The target is a protein from Eubacteriales, annotated as a domain of unknown function (DUF) on the basis of an E. rectale gene description. Its binding site spans several strands and the neighbouring helices and loops, mixing aromatic and aliphatic patches with charged side chains.

Target sequence: MEKAVDFTRLEKNIIEVIQEEQIKLGYRSELIRLYYPITSLNRFFHTDAAEKEMSELLAEFSKKTVQTLGGVEISNKGERFCIAIPPSGVDYVHEHTNGSEFIASFIETIGKHGCTIDELLQQFHRYSDHVHVERTTHGEFDYLVYFEDGVPDDYRYCITDEGCHLIYHRFTPEDYEDFQL

The starting design was a helical minibinder of 92 residues: SKRHYSPAFLDRANHNFGMAEDYMEELREEVPDDPEAQEIIQQILDVVDSDDDFISRLHELDRLYRRLRDELAGDPEIAAELNDLIKRLVRV

The predicted pose of the binder on its target:
């Protein structure tokens, strides 16, 4: 059986990044540029492509996602790729991905100067009585947080506490298990 | 402290570094007669290319963006673009 390249993980990632950008900046019908190293793209596609093959894969990705992302433009400088999403794709994300009230509250909270893990966890508890909090050791992050019943969302929030600030990345359950975080 | 991050965690940092590099390369052509801006732009590009801890690099990027915005405050369009870059940074 010939292996087909799966474009859906990158498409989902792009949509999620655009959604988070819109929370940070407000909605604007403007072109957005996103930047990916070739190693990230190969991870999304489950490939080991060099620059030329990756350019060809991304050209196909652009065609396959025209109805959602509006025909993205691809460029690269060495192994760093730029995916430019036209205003029509940005508009699509706005119109078809209702931002949850929680993620907006989360981003506002974590962005405050000096936000502590306790302050951030308070935002989770405001939205649910069923919050899983797990402290990890020696891993790539310090806390795994999610809503046990999937309400208001089912993302896995991986939070790193660097002292005077927090960083985060959120994963779908599938991505979390697949990356073995 | 020094922390090893998986490629999945680094995607957001790499996104910010790509934005910084592309915008600064364009901006330095738009402000050729401002030596202080040119120095700050080069410091930003050096941070992007450095091998320092990525959290330290993001903090330095935030500081340098704010310095550059202050230097270029006389151009409202550039100042607005720099404010957007500051808002896009991973949490500091």
């Amino acid at each position: 059986m010939e292996k087909a390249v799966d474009f859906t993980r990158l498409e989902k990632n792009i949509i999620e990044v655009i959604q988070e950008e819109q929370i940070k900046l407000g909605y604007r019908s403007e072109l957005i540029r996103l930047y990916y190293p070739i190693t990230s793209l190969n991870r999304f596609f489950h490939t080991d492509a060099a620059e030329k093959e990756m350019s060809e894969l991304l050209a196909e990705f652009s065609k396959k996602t025209v109805q959602t992302l509006g025909g993205v433009e691809i460029s690269n400088k060495g192994e760093r790729f730029c995916i430019a999403i036209p205003p029509s794709g940005v508009d699509y994300v706005h119109e078809h991905t209702n931002g949850s009230e929680f993620i907006a509250s989360f981003i506002e909270t974590i962005g405050k100067h000096g936000c502590t893990i306790d302050e951030l966890l308070q935002q989770f508890h405001r939205y649910s009585d069923h919050v899983h909090v797990e402290r990890t050791t020696h891993g790539e992050f310090d806390y795994l947080v999610y809503f046990e019943d999937g309400v208001p969302d089912d993302y896995r929030y991986c939070i790193t506490d660097e002292g005077c600030h927090l960083i985060y990345h959120r994963f779908t359950p599938e991505d979390y298990e697949d990356f073995q975080l | 402290s020094k922390r090893h991050y998986s490629p999945a965690f680094l995607d957001r940092a790499n996104h910010n570094f790509g934005m910084a590099e592309d915008y600064m390369e364009e901006l330095r052509e738009e402000v050729p007669d401002d030596p202080e801006a040119q120095e700050i732009i080069q410091q930003i590009l050096d941070v992007v290319d450095s091998d320092d801890d990525f959290i330290s690099r993001l903090h330095e990027l935030d500081r340098l963006y704010r310095r550059l915005r202050d230097e270029l405050a006389g151009d409202p369009e550039i100042a607005a673009e720099l404010n957007d870059l500051i808002k896009r940074l991973v949490r500091v």

All structures and binding outcomes here are computational predictions, and none comes from an assay. Each variant was built on the running best, beginning with the starting design.

According to the prediction, the R3Y/D22V variant bound the target far worse than the starting design. In the binder's opening loop, tyrosine gave up R3's salt bridge to target E162. In helix 1, valine still lay against target Y35 but could not replace D22's hydrogen bond to it. Either polar loss could have been responsible.

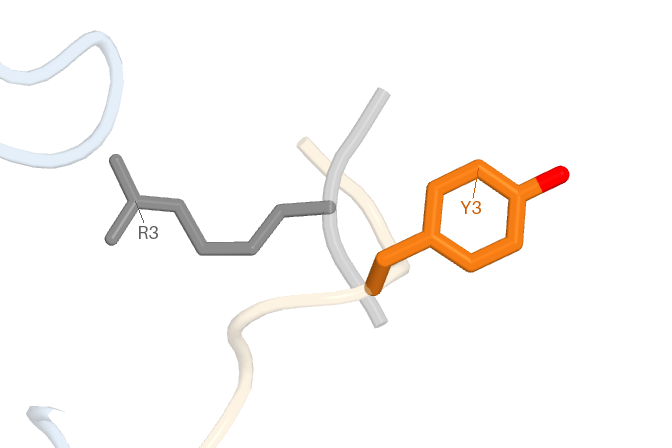
R3Y, with the old side chain gray and the new one orange; target residues, blue in close-ups, are too distant to appear here. Throughout, dashed lines are the polar contacts of just the one model drawn; the text counts only contacts that most of the models share.

The R91F variant's predicted affinity for the target increased. Near the binder's C-terminus, arginine had only grazed the surface, whereas phenylalanine settled against target E20, K24, I107 and Y168. The ring probably suited the nonpolar surface formed by isoleucine, tyrosine and the stems of the charged residues. R91F was carried forward.

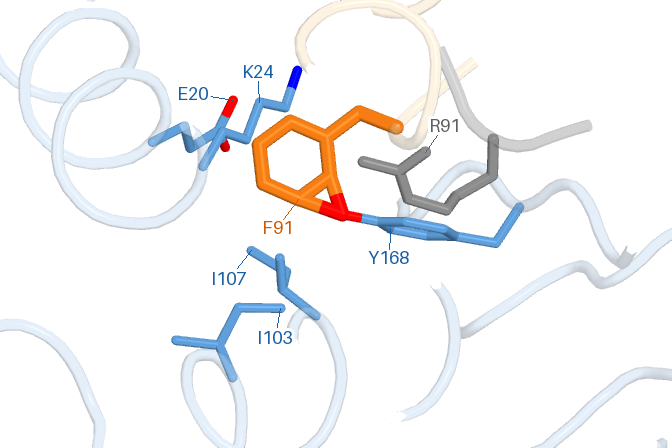
R91F among target E20, K24, I103, I107 and Y168.

E21D, D62E, D84Y and F91M, when placed in the running best, shifted modelled binding unfavorably. Of the binder ring's former partners, methionine kept only target K24. In helix 4, Y84 traded contact with target L25 and a salt bridge to target R28 for a hydrogen bond to target E21. These losses may have outweighed binder D21's added salt bridge to target K77.

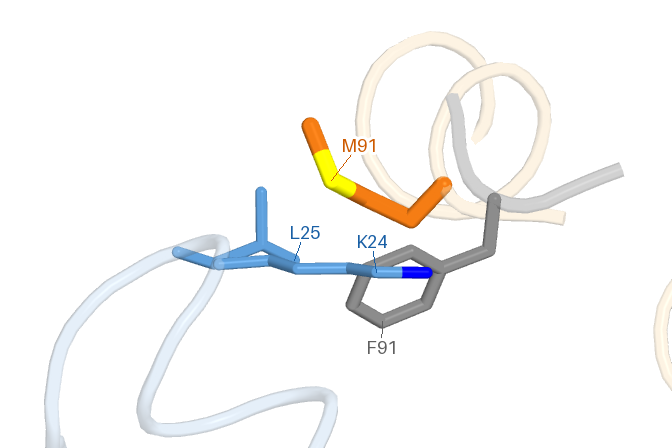
F91M beside target K24 and L25.

In the H4R/N14F/H59D/F91R variant, the computed interaction was weakened. The binder shifted, and R91 lost the phenylalanine's packing. In helix 3, D59 lost histidine's contacts with target E162 and I167, perhaps because the two acids repelled each other. Broader contacts from binder F14 and a salt bridge from R4 to target E140 did not compensate.

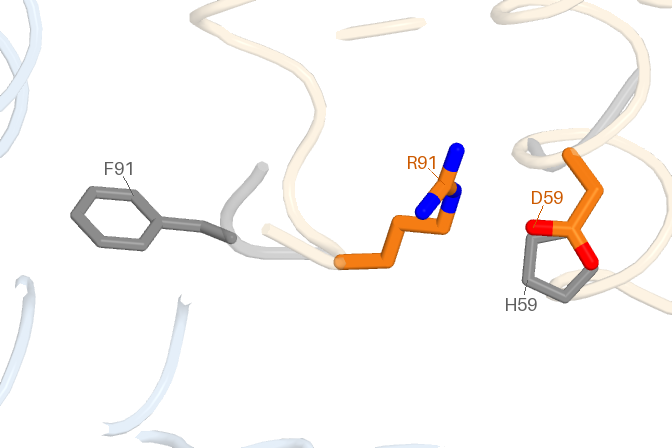
F91R and H59D, with no target residue near enough to draw.

The A8G/D11H/R88H/F91L variant was predicted to bind far worse than the running best. It could not be placed reliably on the target, so its contacts are unknown. The mutations removed the binder's ring at 91 and the charges that paired D11 with target R43 and R88 with target E21, while glycine may have loosened helix 1.

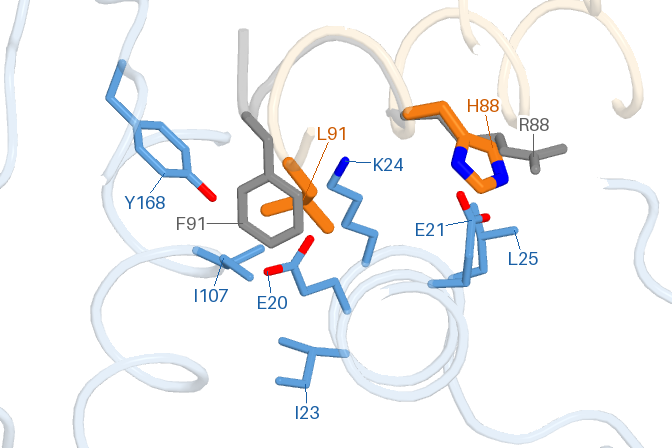
F91L and R88H laid onto the earlier pose, near target E21, K24, L25 and Y168.

The Y5L/S6Y/N14I/F91Q variant's expected affinity decreased sharply. The binder moved, and its position 6 left target F171, D175 and F179 for E140. Binder Q91 reached target K24 and Y168 but not E20 or I107. Polar glutamine plausibly made a poor substitute for the ring, though the other mutations may have contributed.

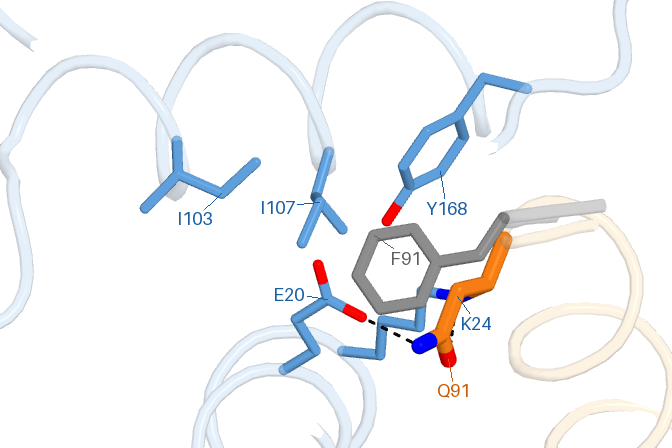
F91Q with target E20, K24, I103, I107 and Y168.

H59I, placed alone in the running best, left predicted binding about where it was. Histidine had hydrogen-bonded to target E162 and rested against I167, while isoleucine only brushed both. That suggests the hydrogen bond was worth little, as is common where water competes. The mutation was not kept.

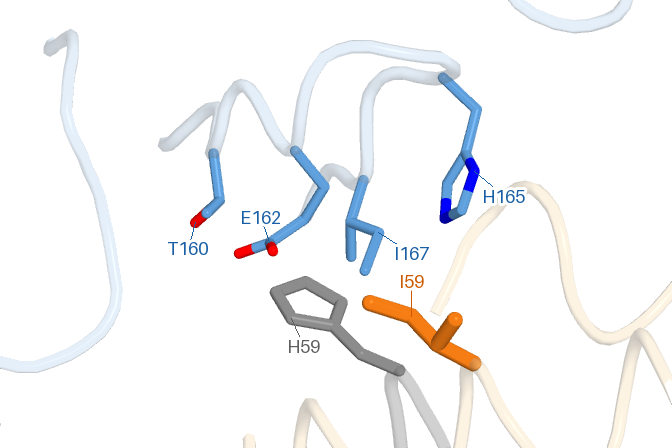
H59I near target T160, E162, H165 and I167.

In the H15N/L89N variant, the modelled interaction was strengthened. In helix 1, N15 preserved histidine's contact with target L34 and its hydrogen bond to the Y35 backbone. In helix 4, N89 merely skimmed target H169, where leucine had had no stable partner. These local contacts do not explain the gain, but changes elsewhere might: binder Y5 met target F179, binder S6 hydrogen-bonded to target D175, and binder I55 reached target F141. Both mutations joined R91F in the running best.

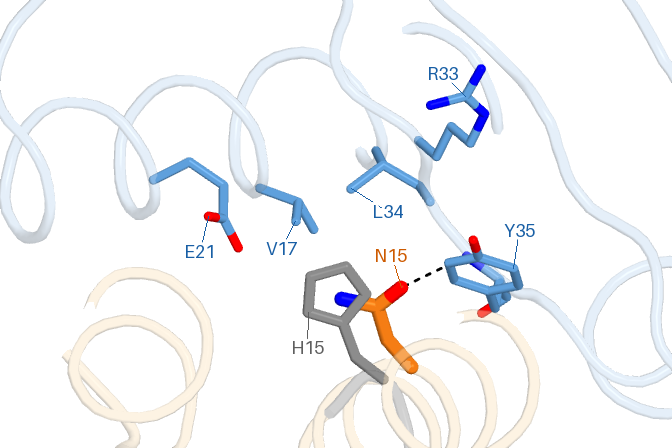
H15N with target V17, E21, R33, L34 and Y35.

According to the prediction, the N14F variant bound worse than the running best. The larger helix 1 side chain lay against target P37 just as asparagine had, finding no new partner. Meanwhile, binder S6 lost its hydrogen bond to target D175, and binder I55 and I55's neighbour H59 lost target F141, so the cost may have been indirect.

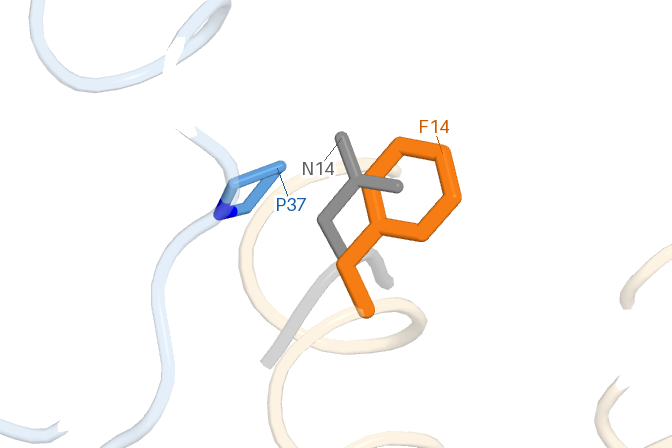
N14F beside target P37.

The G18R variant's computed affinity decreased. This helix 1 glycine had scarcely reached target Y35 and R80. Arginine made contact with the tyrosine but brought its positive charge close to target R80, and repulsion probably outweighed the added packing.

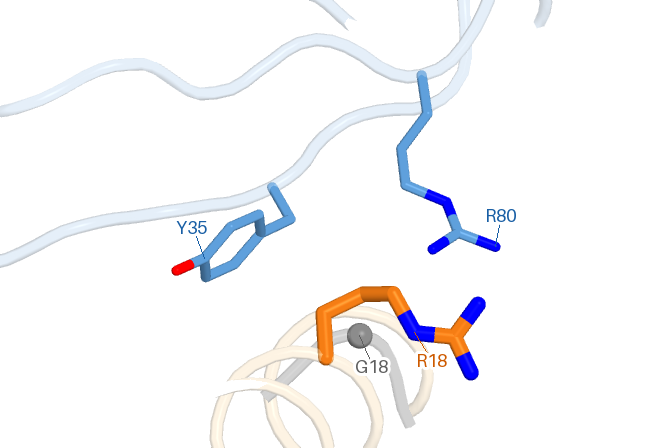
G18R with target Y35 and R80.

Together, R3Y, E25P, D62S and N89Q shifted predicted binding very unfavorably. The binder changed position, with residue 3 moving from target F179 to E140. Proline removed binder E25's salt bridge to target K77 and may have distorted helix 1. In helix 3, serine lost D62's hydrogen bond to target H165 and its contact with I167.

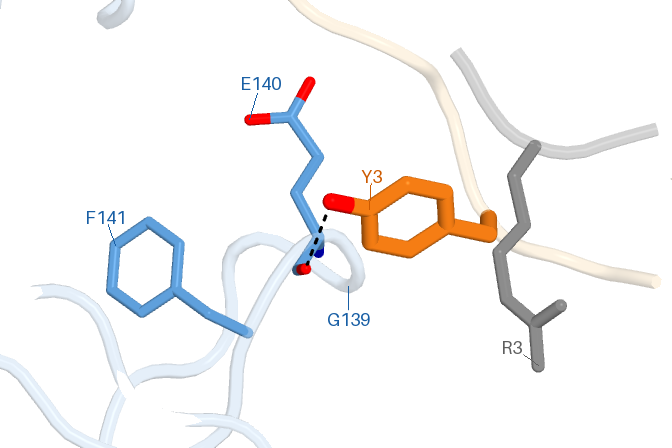
R3Y near target G139, E140 and F141.

In the D62S/D84S/K87M/F91H variant, the computed interaction was greatly weakened. No dependable bound arrangement emerged. In the running best, binder F91 had by then come to lie against target H169 and F171, binder D84 and K87 leaned on target L25, and D84 paired with target R28. Disturbing these along with binder D62 probably removed too much support at once.

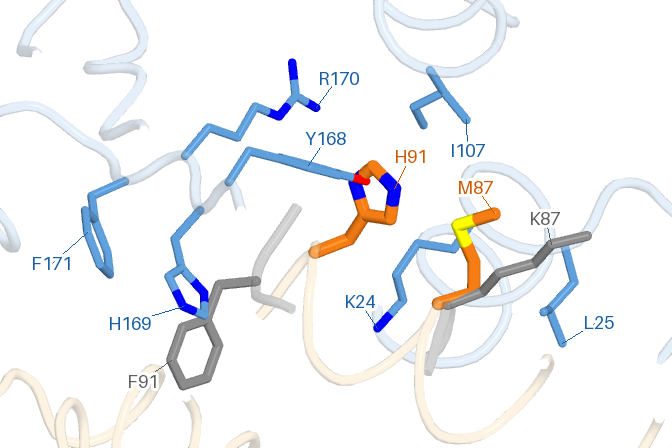
F91H and K87M laid onto the earlier pose, near target K24, L25, H169 and F171.

The L58F/R66A variant was predicted to bind far worse than the running best. Both helix 3 positions lost their hold: L58 had touched target H169, and R66 had lain against target H165 and hydrogen-bonded to it. Binder I55 and H59 also left target F141. Alanine may have been too short, or phenylalanine too bulky for the helix to seat properly.

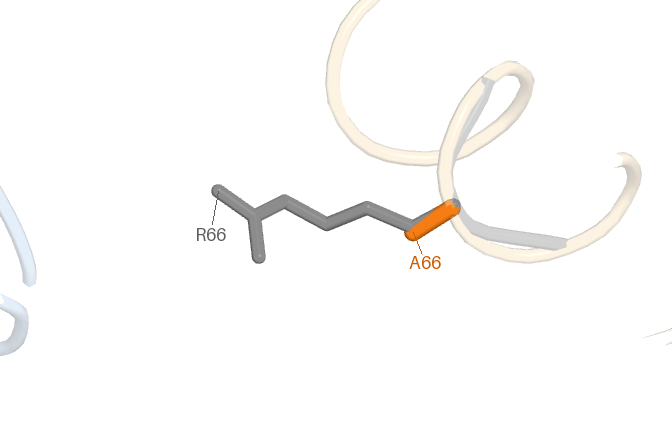
R66A, with no target residue near enough to draw.

The R66Y variant's modelled affinity decreased. Tyrosine stayed against target H165 but lacked arginine's hydrogen bond, and binder H59 lost its own hydrogen bond to target H169. In this setting, ring packing apparently did not repay those losses.

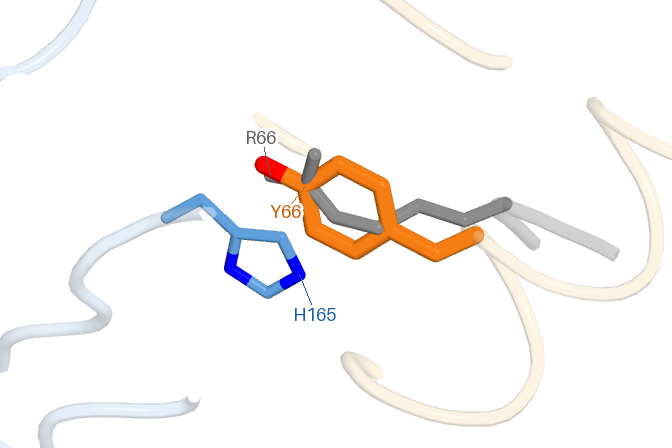
R66Y beside target H165.

N14F, H59I, R66Y and V90A, when placed together in the running best, shifted predicted binding favorably. Binder F14 still met target P37, and Y66 still met target H165. Binder I59 kept target E140 and F141 while giving up histidine's other partners, and A90 retained target Y168 and a backbone hydrogen bond to target K24. The gains lay elsewhere: binder R3 hydrogen-bonded to the target F179 backbone, binder R63 reached target E162, and binder D62 switched its hydrogen bond from target H165 to H169.

Alone, N14F and R66Y had each been unfavorable, and H59I had been neutral in an earlier design. The smaller alanine may have let the others settle differently, but V90A was never tried alone and cannot take the credit. All four were carried forward.

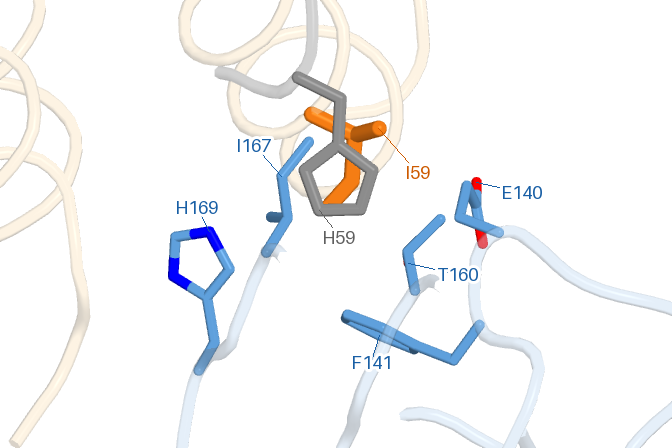
H59I with target E140, F141, T160, I167 and H169.

In the I55H/D62L/Y66T/N89Y variant, the expected interaction was severely weakened. Binder I55 had nestled against target E140, F141 and F179, whereas the more polar histidine only grazed E140. Binder L62 lost target I167 and H169, T66 lost target H165, and Y89 found no lasting partner. Losing so much of helix 3's grip is the likely explanation.

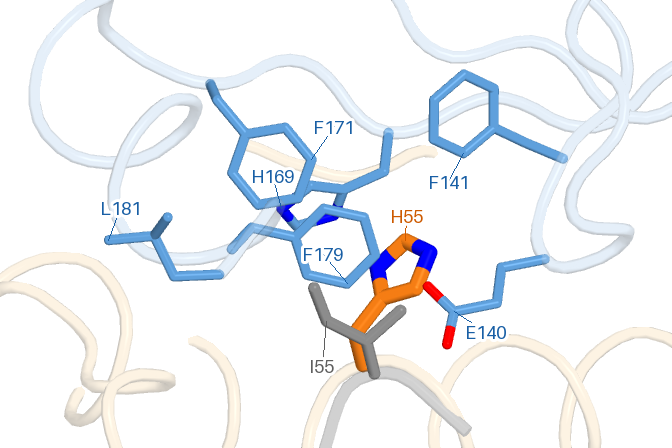
I55H near target E140, F141, F171 and F179.

According to the prediction, the Y66R/A90V variant bound far worse than the running best. Both mutations restored starting residues, yet their earlier contacts did not return. Binder R66 no longer held target H165, and V90 only brushed target L166, losing alanine's contacts with target K24 and Y168. With F14 and I59 present, the binder apparently depended on Y66, A90 or both.

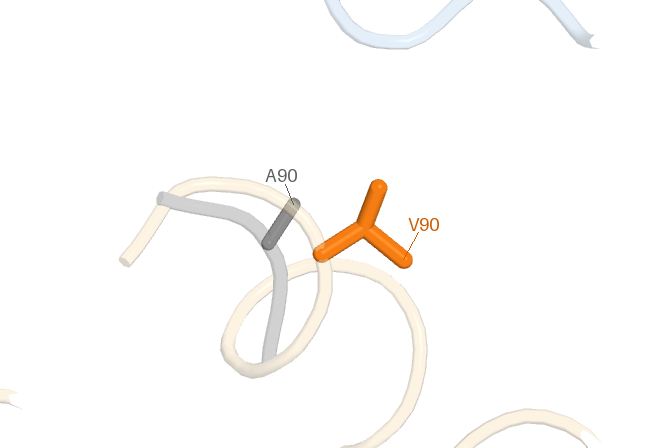
A90V, with no target residue near enough to draw.

The overall best design therefore carried N14F, H15N, H59I, R66Y, L89N, V90A and R91F. It had a confidently modelled interface and was predicted to bind far better than the start.

Final sequence: SKRHYSPAFLDRAFNNFGMAEDYMEELREEVPDDPEAQEIIQQILDVVDSDDDFISRLIELDRLYYRLRDELAGDPEIAAELNDLIKRNAFV

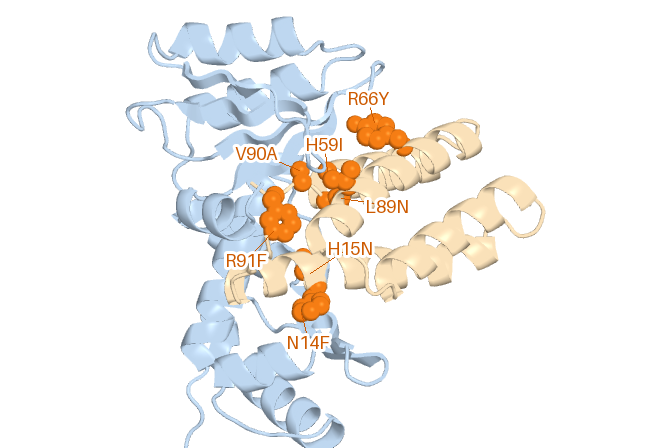
The final complex, with the target pale blue, the binder pale orange and the side chains that differ from the start as orange spheres.

For this target, the predictions favor phenylalanine at binder position 91, the only mutation to improve modelled binding by itself. It ended against target H169 and F171, in a tail also held by backbone hydrogen bonds. On helix 3, they favor a hydrophobic residue at 55 facing target F141 and F179, and a short hydrogen-bonding acid at 62, though both lessons come from combined mutations. Binder F14, I59, Y66 and a small residue at 90 are best treated as a set.

Around that packing, the predictions favor matched polar partners: binder D11 with target R43, D22 with target Y35, E25 with target K77, D84 with target R28, and R88 with target E21. They also favor keeping arginine at binder position 3 and the asparagines at 15 and 89 together. They argue against a positive charge at binder position 18 beside target R80, against combinations that strip salt bridges or helix 3 contacts, and against assuming that a mutation will behave the same way once other positions have changed.